# Designing a Minibinder Against a Ruegeria Cyclase Domain

The target is an adenylate/guanylate cyclase domain-containing protein from Ruegeria, and the sequence shown may be only one domain of it.

Target sequence: MGGKRANATVLFCDIRGFTALSENLAPEATIDLLNTFYTLMFEAVTSNGGIVSLMLGDGLMALFGVPQPLNNTAQCAVAAGHEMHSMIEMLNQDRLADGERNLRIGIGIATGEVVAGYAGTDNRATYTCIGSAVNLAARLEAETQNTGSRILVDQETLDLLDGVDIQETFGGTQIKGFSDPLDIHAL

Starting binder sequence: MVEDAVRFFEKLGLKVEVDEHNGKTFIDGYGPNGELVAWFIITPNSILFMYYDPDKDEFFVSVVLR

This is the structural model for those sequences.
Amino acid sequence: MGGKRANATVLFCDIRGFTALSENLAPEATIDLLNTFYTLMFEAVTSNGGIVSLMLGDGLMALFGVPQPLNNTAQCAVAAGHEMHSMIEMLNQDRLADGERNLRIGIGIATGEVVAGYAGTDNRATYTCIGSAVNLAARLEAETQNTGSRILVDQETLDLLDGVDIQETFGGTQIKGFSDPLDIHAL
Amino acid sequence: MVEDAVRFFEKLGLKVEVDEHNGKTFIDGYGPNGELVAWFIITPNSILFMYYDPDKDEFFVSVVLR
């Protein structure tokens, strides 16, 4: 089954400093932490109409508006991003009570045309997509470490949001793979 | 492994750009029309590979945990 062109909102999420965190954990504790992390993140994504396309060890990629269309995929993705942070904050309250270090996550969100479909070279199919929006979302997530932001979004995503509270705008950001500088926005 | 990924994309006929940022390595592969059709994201904890062949309309995705 080939790809279909569609407009989608893509979200990347990663645990900041996971390597250092996991070095101080027994393997069983690392697995338990990741299972808890994914359980919470899957709930935040799916309750807001998204799907988790890829699990990346200490992170994930989620899609909104594919395979099924959504009304305002950008709003759904941003709502999911805020819920993901809220769930981490609640988890951290339990972790603090147990004397454990806080988890921190970064989230990058971008909207644009993608080619979406099943990656099928074996009997297991993964639904995913490719396009500049995917690459940009991943780079925005990585950039949260530099900016200290919780969620970074591109201009296309911001333009589709209603009533959003912008914490900061980083204008004229040069991102490799994009010929023109981009405005990125912390929410 | 970055050099191997670059060579692999070059064998596919892609223009390759490499960017290292905050402990992540992005290796982007561009088709002849300048479209992004392939990439690796390499982190301490995972390697994500994605490739779309527009001629065959086929997706390839691989995630390797480290």

Every structure and every binding outcome described here was computed, not measured in a laboratory.

## 1. V63E

The first candidate carried one mutation, V63E, on the binder's last strand. Under V63E, interaction with the target was predicted to be unaffected, and the starting design was kept.

Val63 had rested against the target's Leu56, a loop residue. Glu63 kept that contact and added a hydrogen bond to the backbone of the target's Gly57. Elsewhere, the binder's Ser46 lost its hydrogen bond to the backbone of Leu56, and the binder's Val61 lost its contact with the target's Leu54. A plausible reading is that the new polar contact and these losses roughly cancelled.

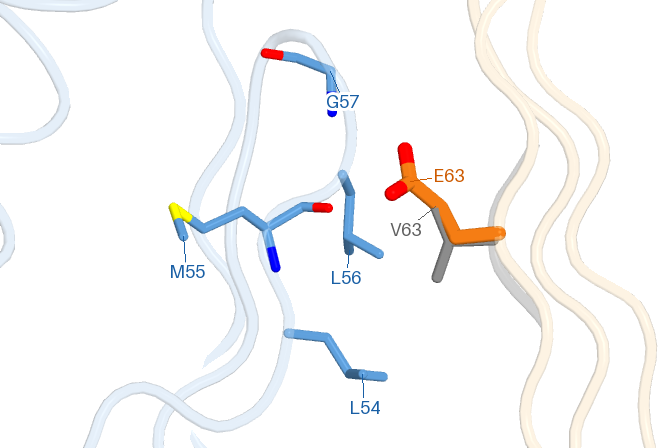
V63E, with the old side chain in gray, the new one in orange and the target's Leu54, Met55, Leu56 and Gly57 in blue. Each close-up shows one of several predicted models, with close polar atoms joined by dashes; some don't hold up in repeat predictions, and the text doesn't count them.

## 2. D28S/N45R/Y52V/D57K

This candidate combined four mutations: D28S on strand 2, N45R in a loop, Y52V on strand 4 and D57K on strand 5. In terms of binding, the set was predicted to be a step backward from the best design so far, and it was dropped.

In the starting design, Asp28 formed a salt bridge with the target's Arg139 and a hydrogen bond with its Asn135. Asn45 hydrogen-bonded to the target's Thr19 and Asp58, Tyr52 lay against Val115 and Ile130, and Asp57 touched Gly2 and bonded to the backbone of Gly3. The model did not place the new complex reliably, so the replacement contacts are unknown. Removing the negative charge that faced Arg139 may have contributed, but the four effects cannot be separated.

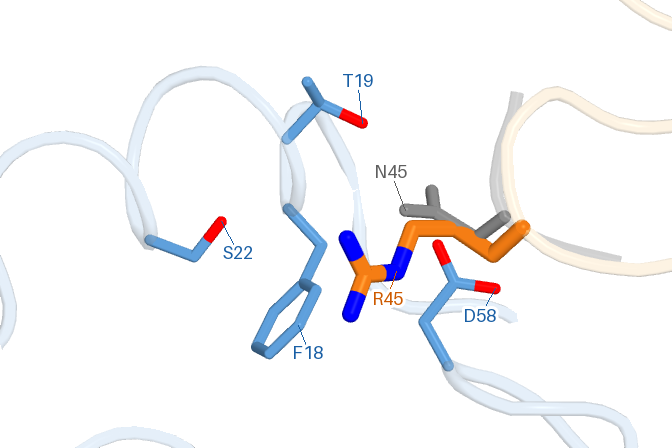
N45R, drawn with the target's Phe18, Thr19, Ser22 and Asp58.

## 3. F26P/D28E/D57N

Three mutations came together here: F26P and D28E on strand 2, and D57N on strand 5. The F26P/D28E/D57N variant, set against the best design so far, was predicted to be a much weaker binder of the target. The starting design therefore remained the reference.

Phe26 had covered the target's Ala138, Arg139 and Ala142, all on one helix. Asp28 paired with Arg139 nearby, while Asp57 sat at the Gly2 and Gly3 loop. Once again the predicted complex was too uncertain to show what the new residues did. Proline fits poorly into a β-strand and lacks the broad aromatic surface of phenylalanine, so F26P is a reasonable suspect, though this candidate did not test it alone.

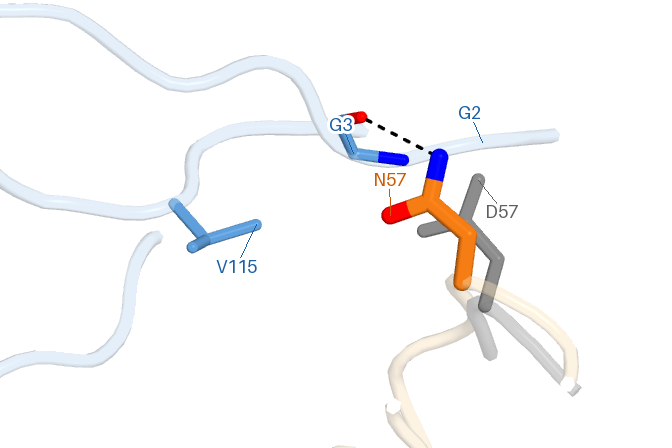
D57N, drawn with the target's Gly2, Gly3 and Val115.

## 4. M50L

The next candidate was a single mutation, M50L, on strand 4. Under M50L, interaction with the target was predicted to be favoured, and the mutation was carried forward in a new best design.

Met50 had touched only the target's Thr128. Leu50 reached Thr128, Cys129 and Ile130, all on the same target strand. Around it, the binder's Trp39 gave up its contact with Ile130, and Val61 moved from Thr128 to Thr126. Since this was a lone mutation, the gain belongs to it. The likely reason is that leucine's compact, nonpolar side chain suited this largely hydrophobic stretch.

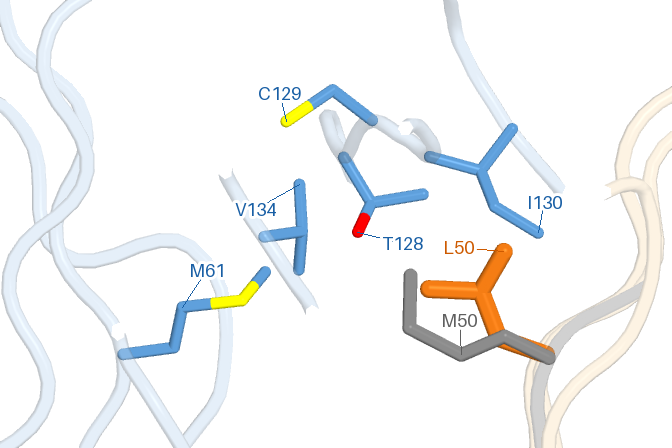
M50L, drawn with the target's Met61, Thr128, Cys129, Ile130 and Val134.

## 5. D19W/L36F/P44E/L50Y

Four mutations were made to the M50L design: D19W on strand 1, L36F and P44E in loops, and L50Y on strand 4. In terms of binding, the combination was predicted to be a step backward from the best design so far, and it was not kept.

Asp19 had formed a salt bridge with the target's Arg139 and touched Lys176; Trp19 lay against Ala138, Arg139 and Ala142 instead. Phe36 kept most of Leu36's surroundings, and Glu44 lost the slight contact Pro44 had made with Thr19. Tyr50 kept its three neighbors and even added hydrogen bonds to them. The whole binder also shifted, rearranging the polar contacts of His21 and Asn22. Loss of the Asp19 salt bridge may have mattered, but no single mutation can be blamed.

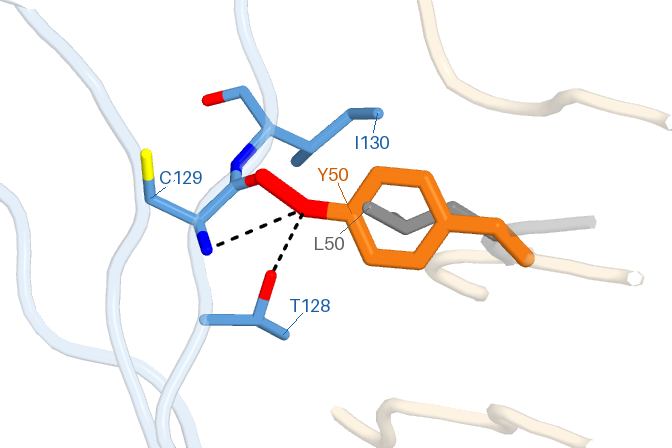
L50Y, drawn with the target's Thr128, Cys129 and Ile130.

## 6. Y30A/Y52W/E58M/F60L

This candidate changed Y30A on strand 2, Y52W on strand 4, and E58M and F60L on strand 5. The Y30A/Y52W/E58M/F60L variant, set against the best design so far, was predicted to be a weaker binder of the target. The M50L design stayed in place.

Tyr30 and Glu58 had made only marginal contact with the target's Gly177 and Met1, and their replacements made none that lasted. Leu60, like Phe60, just grazed Ala119. Trp52 actually touched more than Tyr52 had, adding Arg5 and Ile130 to Val115. These contacts do not explain the loss, a reminder that a larger contact surface does not guarantee a better prediction.

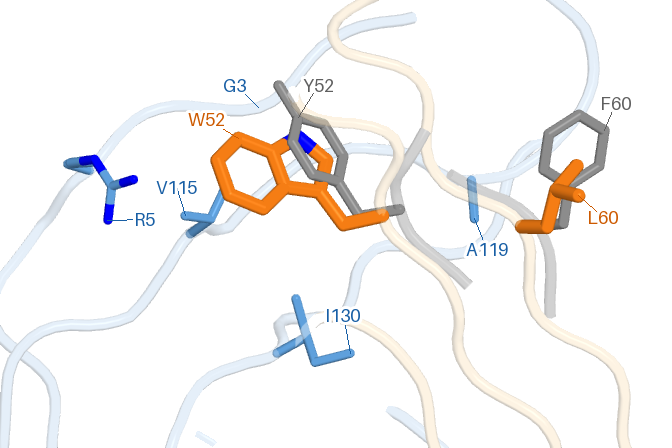
Y52W and F60L, drawn with the target's Gly3, Arg5, Val115, Ala119 and Ile130.

## 7. N45H

The lone mutation N45H fell in a loop of the binder. Under N45H, interaction with the target was predicted to be unaffected, and Asn45 was retained.

Asn45 had hydrogen-bonded to the target's Thr19 and Asp58 while resting against Asp58. His45 kept the bond to Thr19 and the contact with Asp58, gave up the bond to Asp58, and gained contacts with Phe18 and Thr19. Histidine is both polar and aromatic, so the added ring contacts may have made up for the missing hydrogen bond.

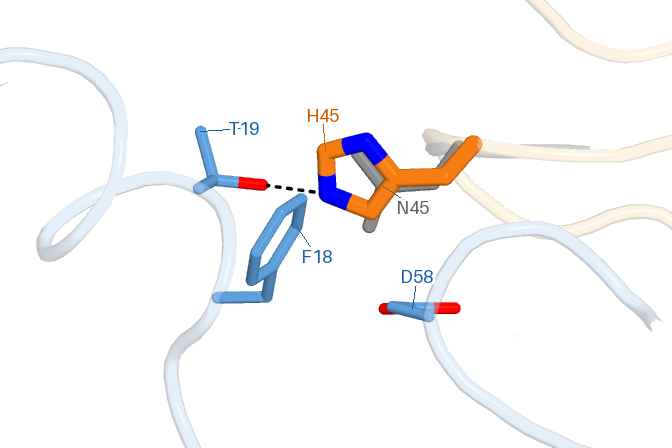
N45H, drawn with the target's Phe18, Thr19 and Asp58.

## 8. D28E/D57Y/F60M

Three mutations were combined: D28E on strand 2, with D57Y and F60M on strand 5. In terms of binding, they were predicted to be a step backward from the best design so far, which was left unchanged.

Glu28 preserved the salt bridge with the target's Arg139 and added a hydrogen bond to Asn135. Met60 touched Ala119 as lightly as Phe60 had. The clearest loss was at position 57, where Asp57 had bonded to the backbone of Gly3 and rested on Gly2, while Tyr57 only brushed the two glycines. That lost polar contact may have contributed, although the mutations were not tested separately.

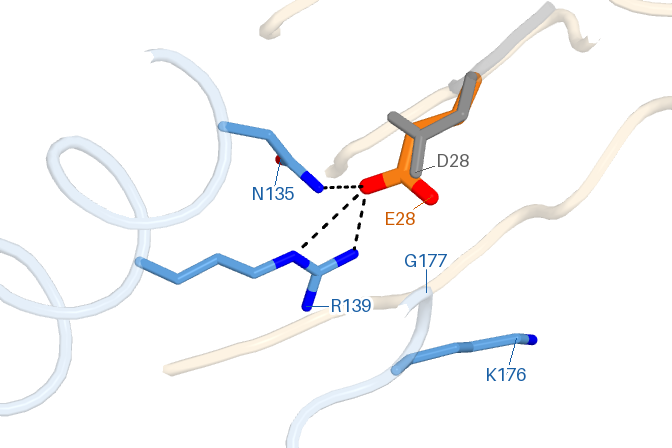
D28E, drawn with the target's Asn135, Arg139, Lys176 and Gly177.

## 9. D57N

D57N was now tried alone, on strand 5. The D57N variant, set against the best design so far, was predicted to be an equivalent binder of the target, so Asp57 stayed.

Asn57 reproduced both of Asp57's contacts: packing against the target's Gly2 and a hydrogen bond to the backbone of Gly3. The binder's Trp39 also regained contact with Ile130. Asparagine is close to aspartate in size and remains polar without the charge, which suggests that the negative charge mattered little here.

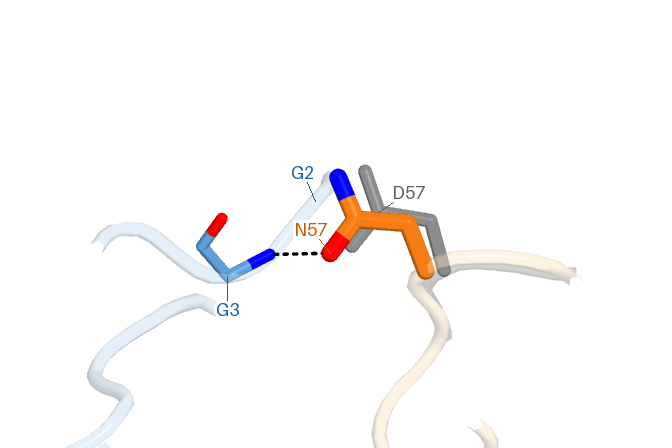
D57N, drawn with the target's Gly2 and Gly3.

## 10. V61E

Another single mutation followed, V61E, on strand 5. Under V61E, interaction with the target was predicted to be disfavoured, and Val61 was retained.

Val61 had lain against the target's Leu54, Ala119 and Thr126. Glu61 kept Leu54 and formed a hydrogen bond with Thr126, but lost Ala119. The probable cause is that a charged side chain is costly to place among nonpolar neighbors, and one hydrogen bond did not repay that cost.

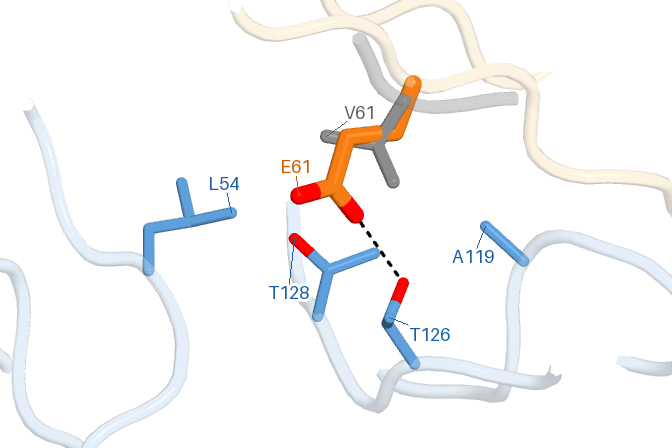
V61E, drawn with the target's Leu54, Ala119, Thr126 and Thr128.

## 11. H21V/D55K/F60Y

This candidate joined H21V on strand 1, D55K in a loop and F60Y on strand 5. In terms of binding, the trio was predicted to be an improvement over the best design so far, and all three mutations were carried forward.

His21 had touched the target's Ala142 and Glu143 and hydrogen-bonded to Glu143; Val21 touched only Ala142. Neither Asp55 nor Lys55 held a steady contact with the target, and Tyr60 grazed Ala119 just as Phe60 had. Trp39 again met Ile130. The contacts do not account for the gain, and the credit cannot be divided among the three.

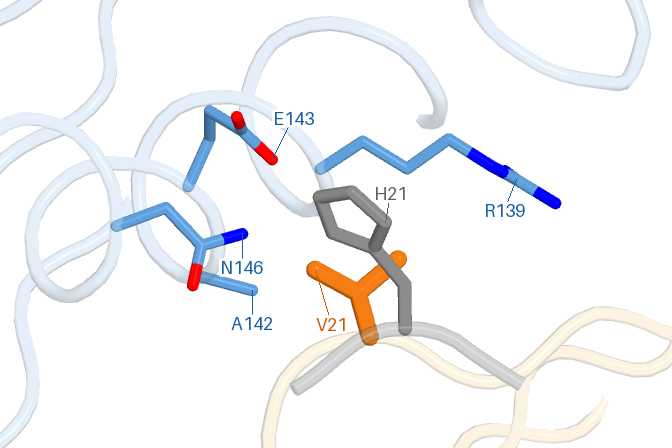
H21V, drawn with the target's Arg139, Ala142, Glu143 and Asn146.

## 12. F59W

The mutation F59W replaced one aromatic residue with a larger one on strand 5. The F59W variant, set against the best design so far, was predicted to be an equivalent binder of the target, and Phe59 remained.

Phe59 already touched a broad patch: the target's Gly3, Val115, Ala116, Gly117, Ala119, Thr128 and Cys129. Trp59 kept all of these and added Tyr118 and Ile130. Meanwhile, Trp39 lost Ile130, and Val61 lost Leu54 and Thr126. The larger ring's extra contacts were probably offset by those losses nearby.

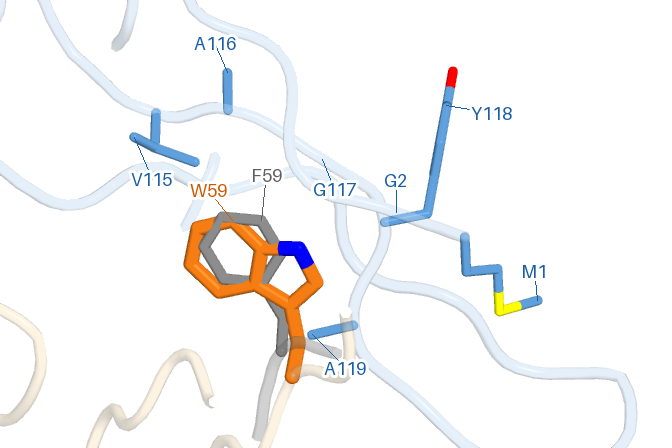
F59W, drawn with the target's Met1, Gly2, Val115, Ala116, Gly117, Tyr118 and Ala119.

## 13. W39L

W39L was a single mutation on strand 3. Under W39L, interaction with the target was predicted to be strongly favoured, and Leu39 entered the new best design.

Trp39 had spread across the target's Phe12, Ile130, Val134, Asn135 and Ala138, whereas Leu39 touched only Ile130. Elsewhere, the binder's Glu35 gained a salt bridge with the target's Arg5, and Leu50 gained contact with Thr128. The gain belongs to this mutation, yet the direct contacts fell, so they do not explain it. The new pairing of opposite charges may have helped.

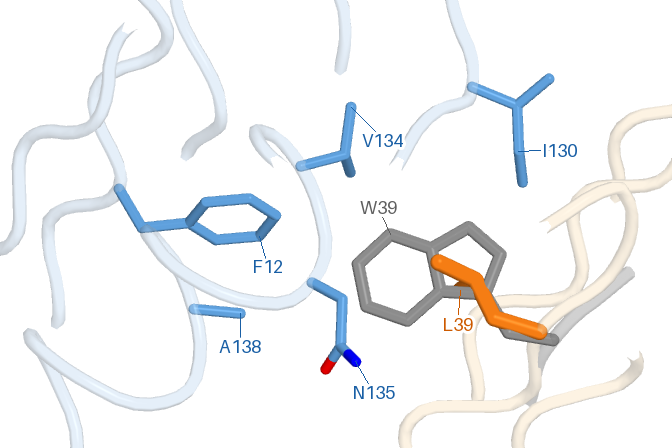
W39L, drawn with the target's Phe12, Ile130, Val134, Asn135 and Ala138.

## 14. D57N

D57N was tested alone again, this time beside Leu39. In terms of binding, it was predicted to be neither a gain nor a loss relative to the best design so far, and Asp57 was kept once more.

Asn57 again touched the target's Gly2 and hydrogen-bonded to the backbone of Gly3, exactly as Asp57 had. The only other change was that the binder's Leu50 lost contact with Ile130. As before, the inference is that polarity at this position counted for more than charge.

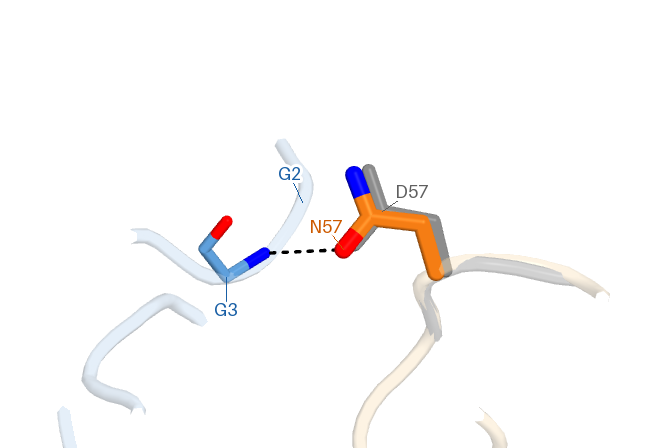
D57N in the Leu39 design, drawn with the target's Gly2 and Gly3.

## 15. N22G/D28N/D57N/F59L

Four mutations were combined: N22G in a loop, D28N on strand 2, and D57N and F59L on strand 5. The N22G/D28N/D57N/F59L variant, set against the best design so far, was predicted to be a stronger binder of the target, and all four were carried forward.

Gly22 lost Asn22's hydrogen bonds to the target's Asn146 and the backbone of Ala142. Asn28 lost Asp28's salt bridge with Arg139 and its bond to Asn135. Asn57 kept its bond to the backbone of Gly3. Leu59 covered only Ala116, Gly117 and Ala119, fewer residues than Phe59. In return, Val21 touched Glu143, Leu48 touched Phe12 and Val61 touched Thr128. These modest gains do not clearly explain the improvement. D57N had been neutral alone, but the other three were not isolated.

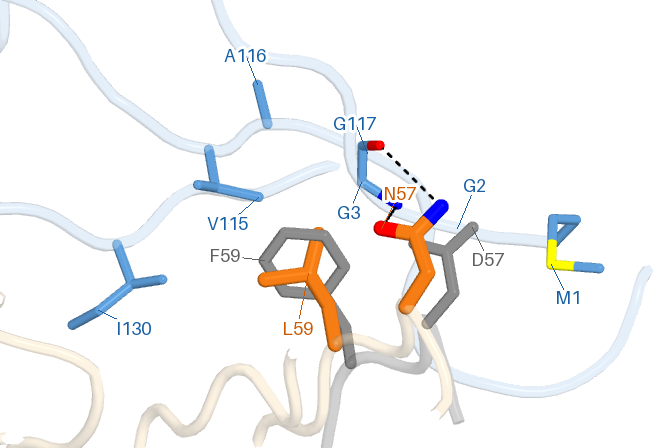
F59L and D57N, drawn with the target's Met1, Gly2, Gly3, Val115, Ala116, Gly117 and Ile130.

## 16. E17Y

The mutation E17Y lay on strand 1. Under E17Y, interaction with the target was predicted to be unaffected, and Glu17 was kept.

Glu17 had made only slight contact with the target's Lys176 and Gly177. Tyr17 settled more firmly against Gly177, while the binder's Leu36 lost its contact with Asn135. The small gain from a larger side chain at this edge was probably balanced by that loss.

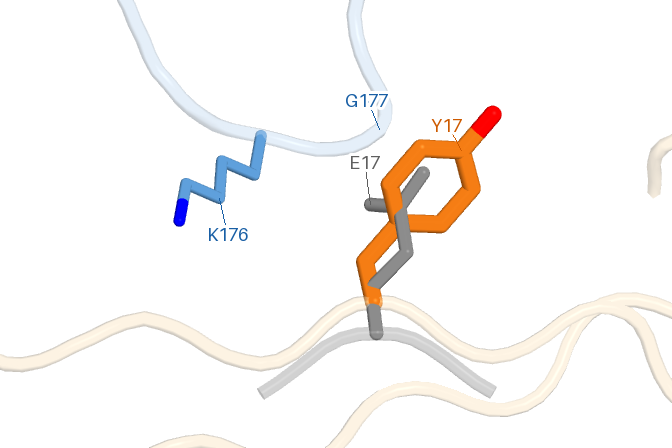
E17Y, drawn with the target's Lys176 and Gly177.

## The resulting design

The overall best was the N22G/D28N/D57N/F59L candidate, which also carried M50L, H21V, D55K, F60Y and W39L. It was predicted to bind far better than the starting design, through an interface modelled with confidence.

Final binder sequence: MVEDAVRFFEKLGLKVEVDEVGGKTFINGYGPNGELVALFIITPNSILFLYYDPKKNELYVSVVLR

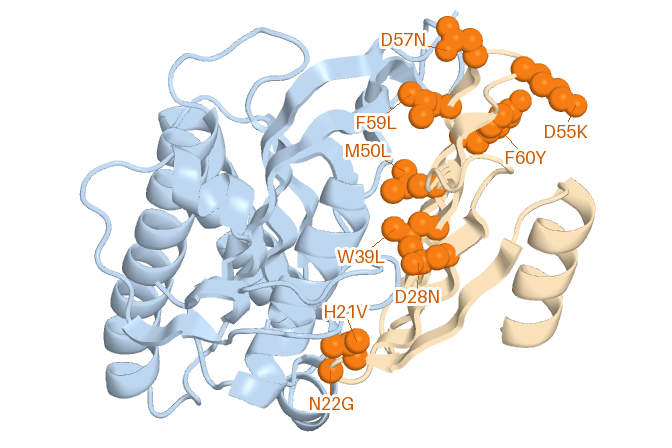
The whole final complex, with the target in pale blue, the binder in pale orange and the side chains that differ from the start as orange spheres.

## What this target wants from a binder

The predictions favored a nonpolar center. Position 50 faces the target's Thr128 and Ile130, and leucine was preferred there over methionine. Position 39 strongly favored leucine over tryptophan, despite fewer contacts. Position 61, near Leu54 and Ala119, favored valine and disfavored glutamate. Position 59 accepted phenylalanine or tryptophan equally, and leucine was part of a successful group. Tyrosine remained at 52; valine and tryptophan there appeared only in weaker combinations.

Around this center, charge and polarity had their place. In the final model, Asp19 pairs with the target's Arg139, Lys24 with Asp14 and Glu141, and Glu35 with Arg5. These pairs are worth keeping, though Lys24 and Glu35 were never varied and Asp19 was changed only in company. Position 57 wants a small polar side chain that can bond to the backbone of Gly3: aspartate and asparagine were interchangeable, while lysine and tyrosine appeared only in weaker groups. Position 28 tolerated asparagine within a successful group, so its salt bridge did not seem indispensable.

Several positions were forgiving: 63 accepted valine or glutamate, 45 asparagine or histidine, and 17 glutamate or tyrosine. The predictions advise against a charge at position 61 and bulk at position 39. They also give reason for caution about proline at position 26, where phenylalanine covers the helix around Arg139, although that mutation was never tested alone. Above all, counting contacts was a poor guide: some of the predicted gains came with fewer of them.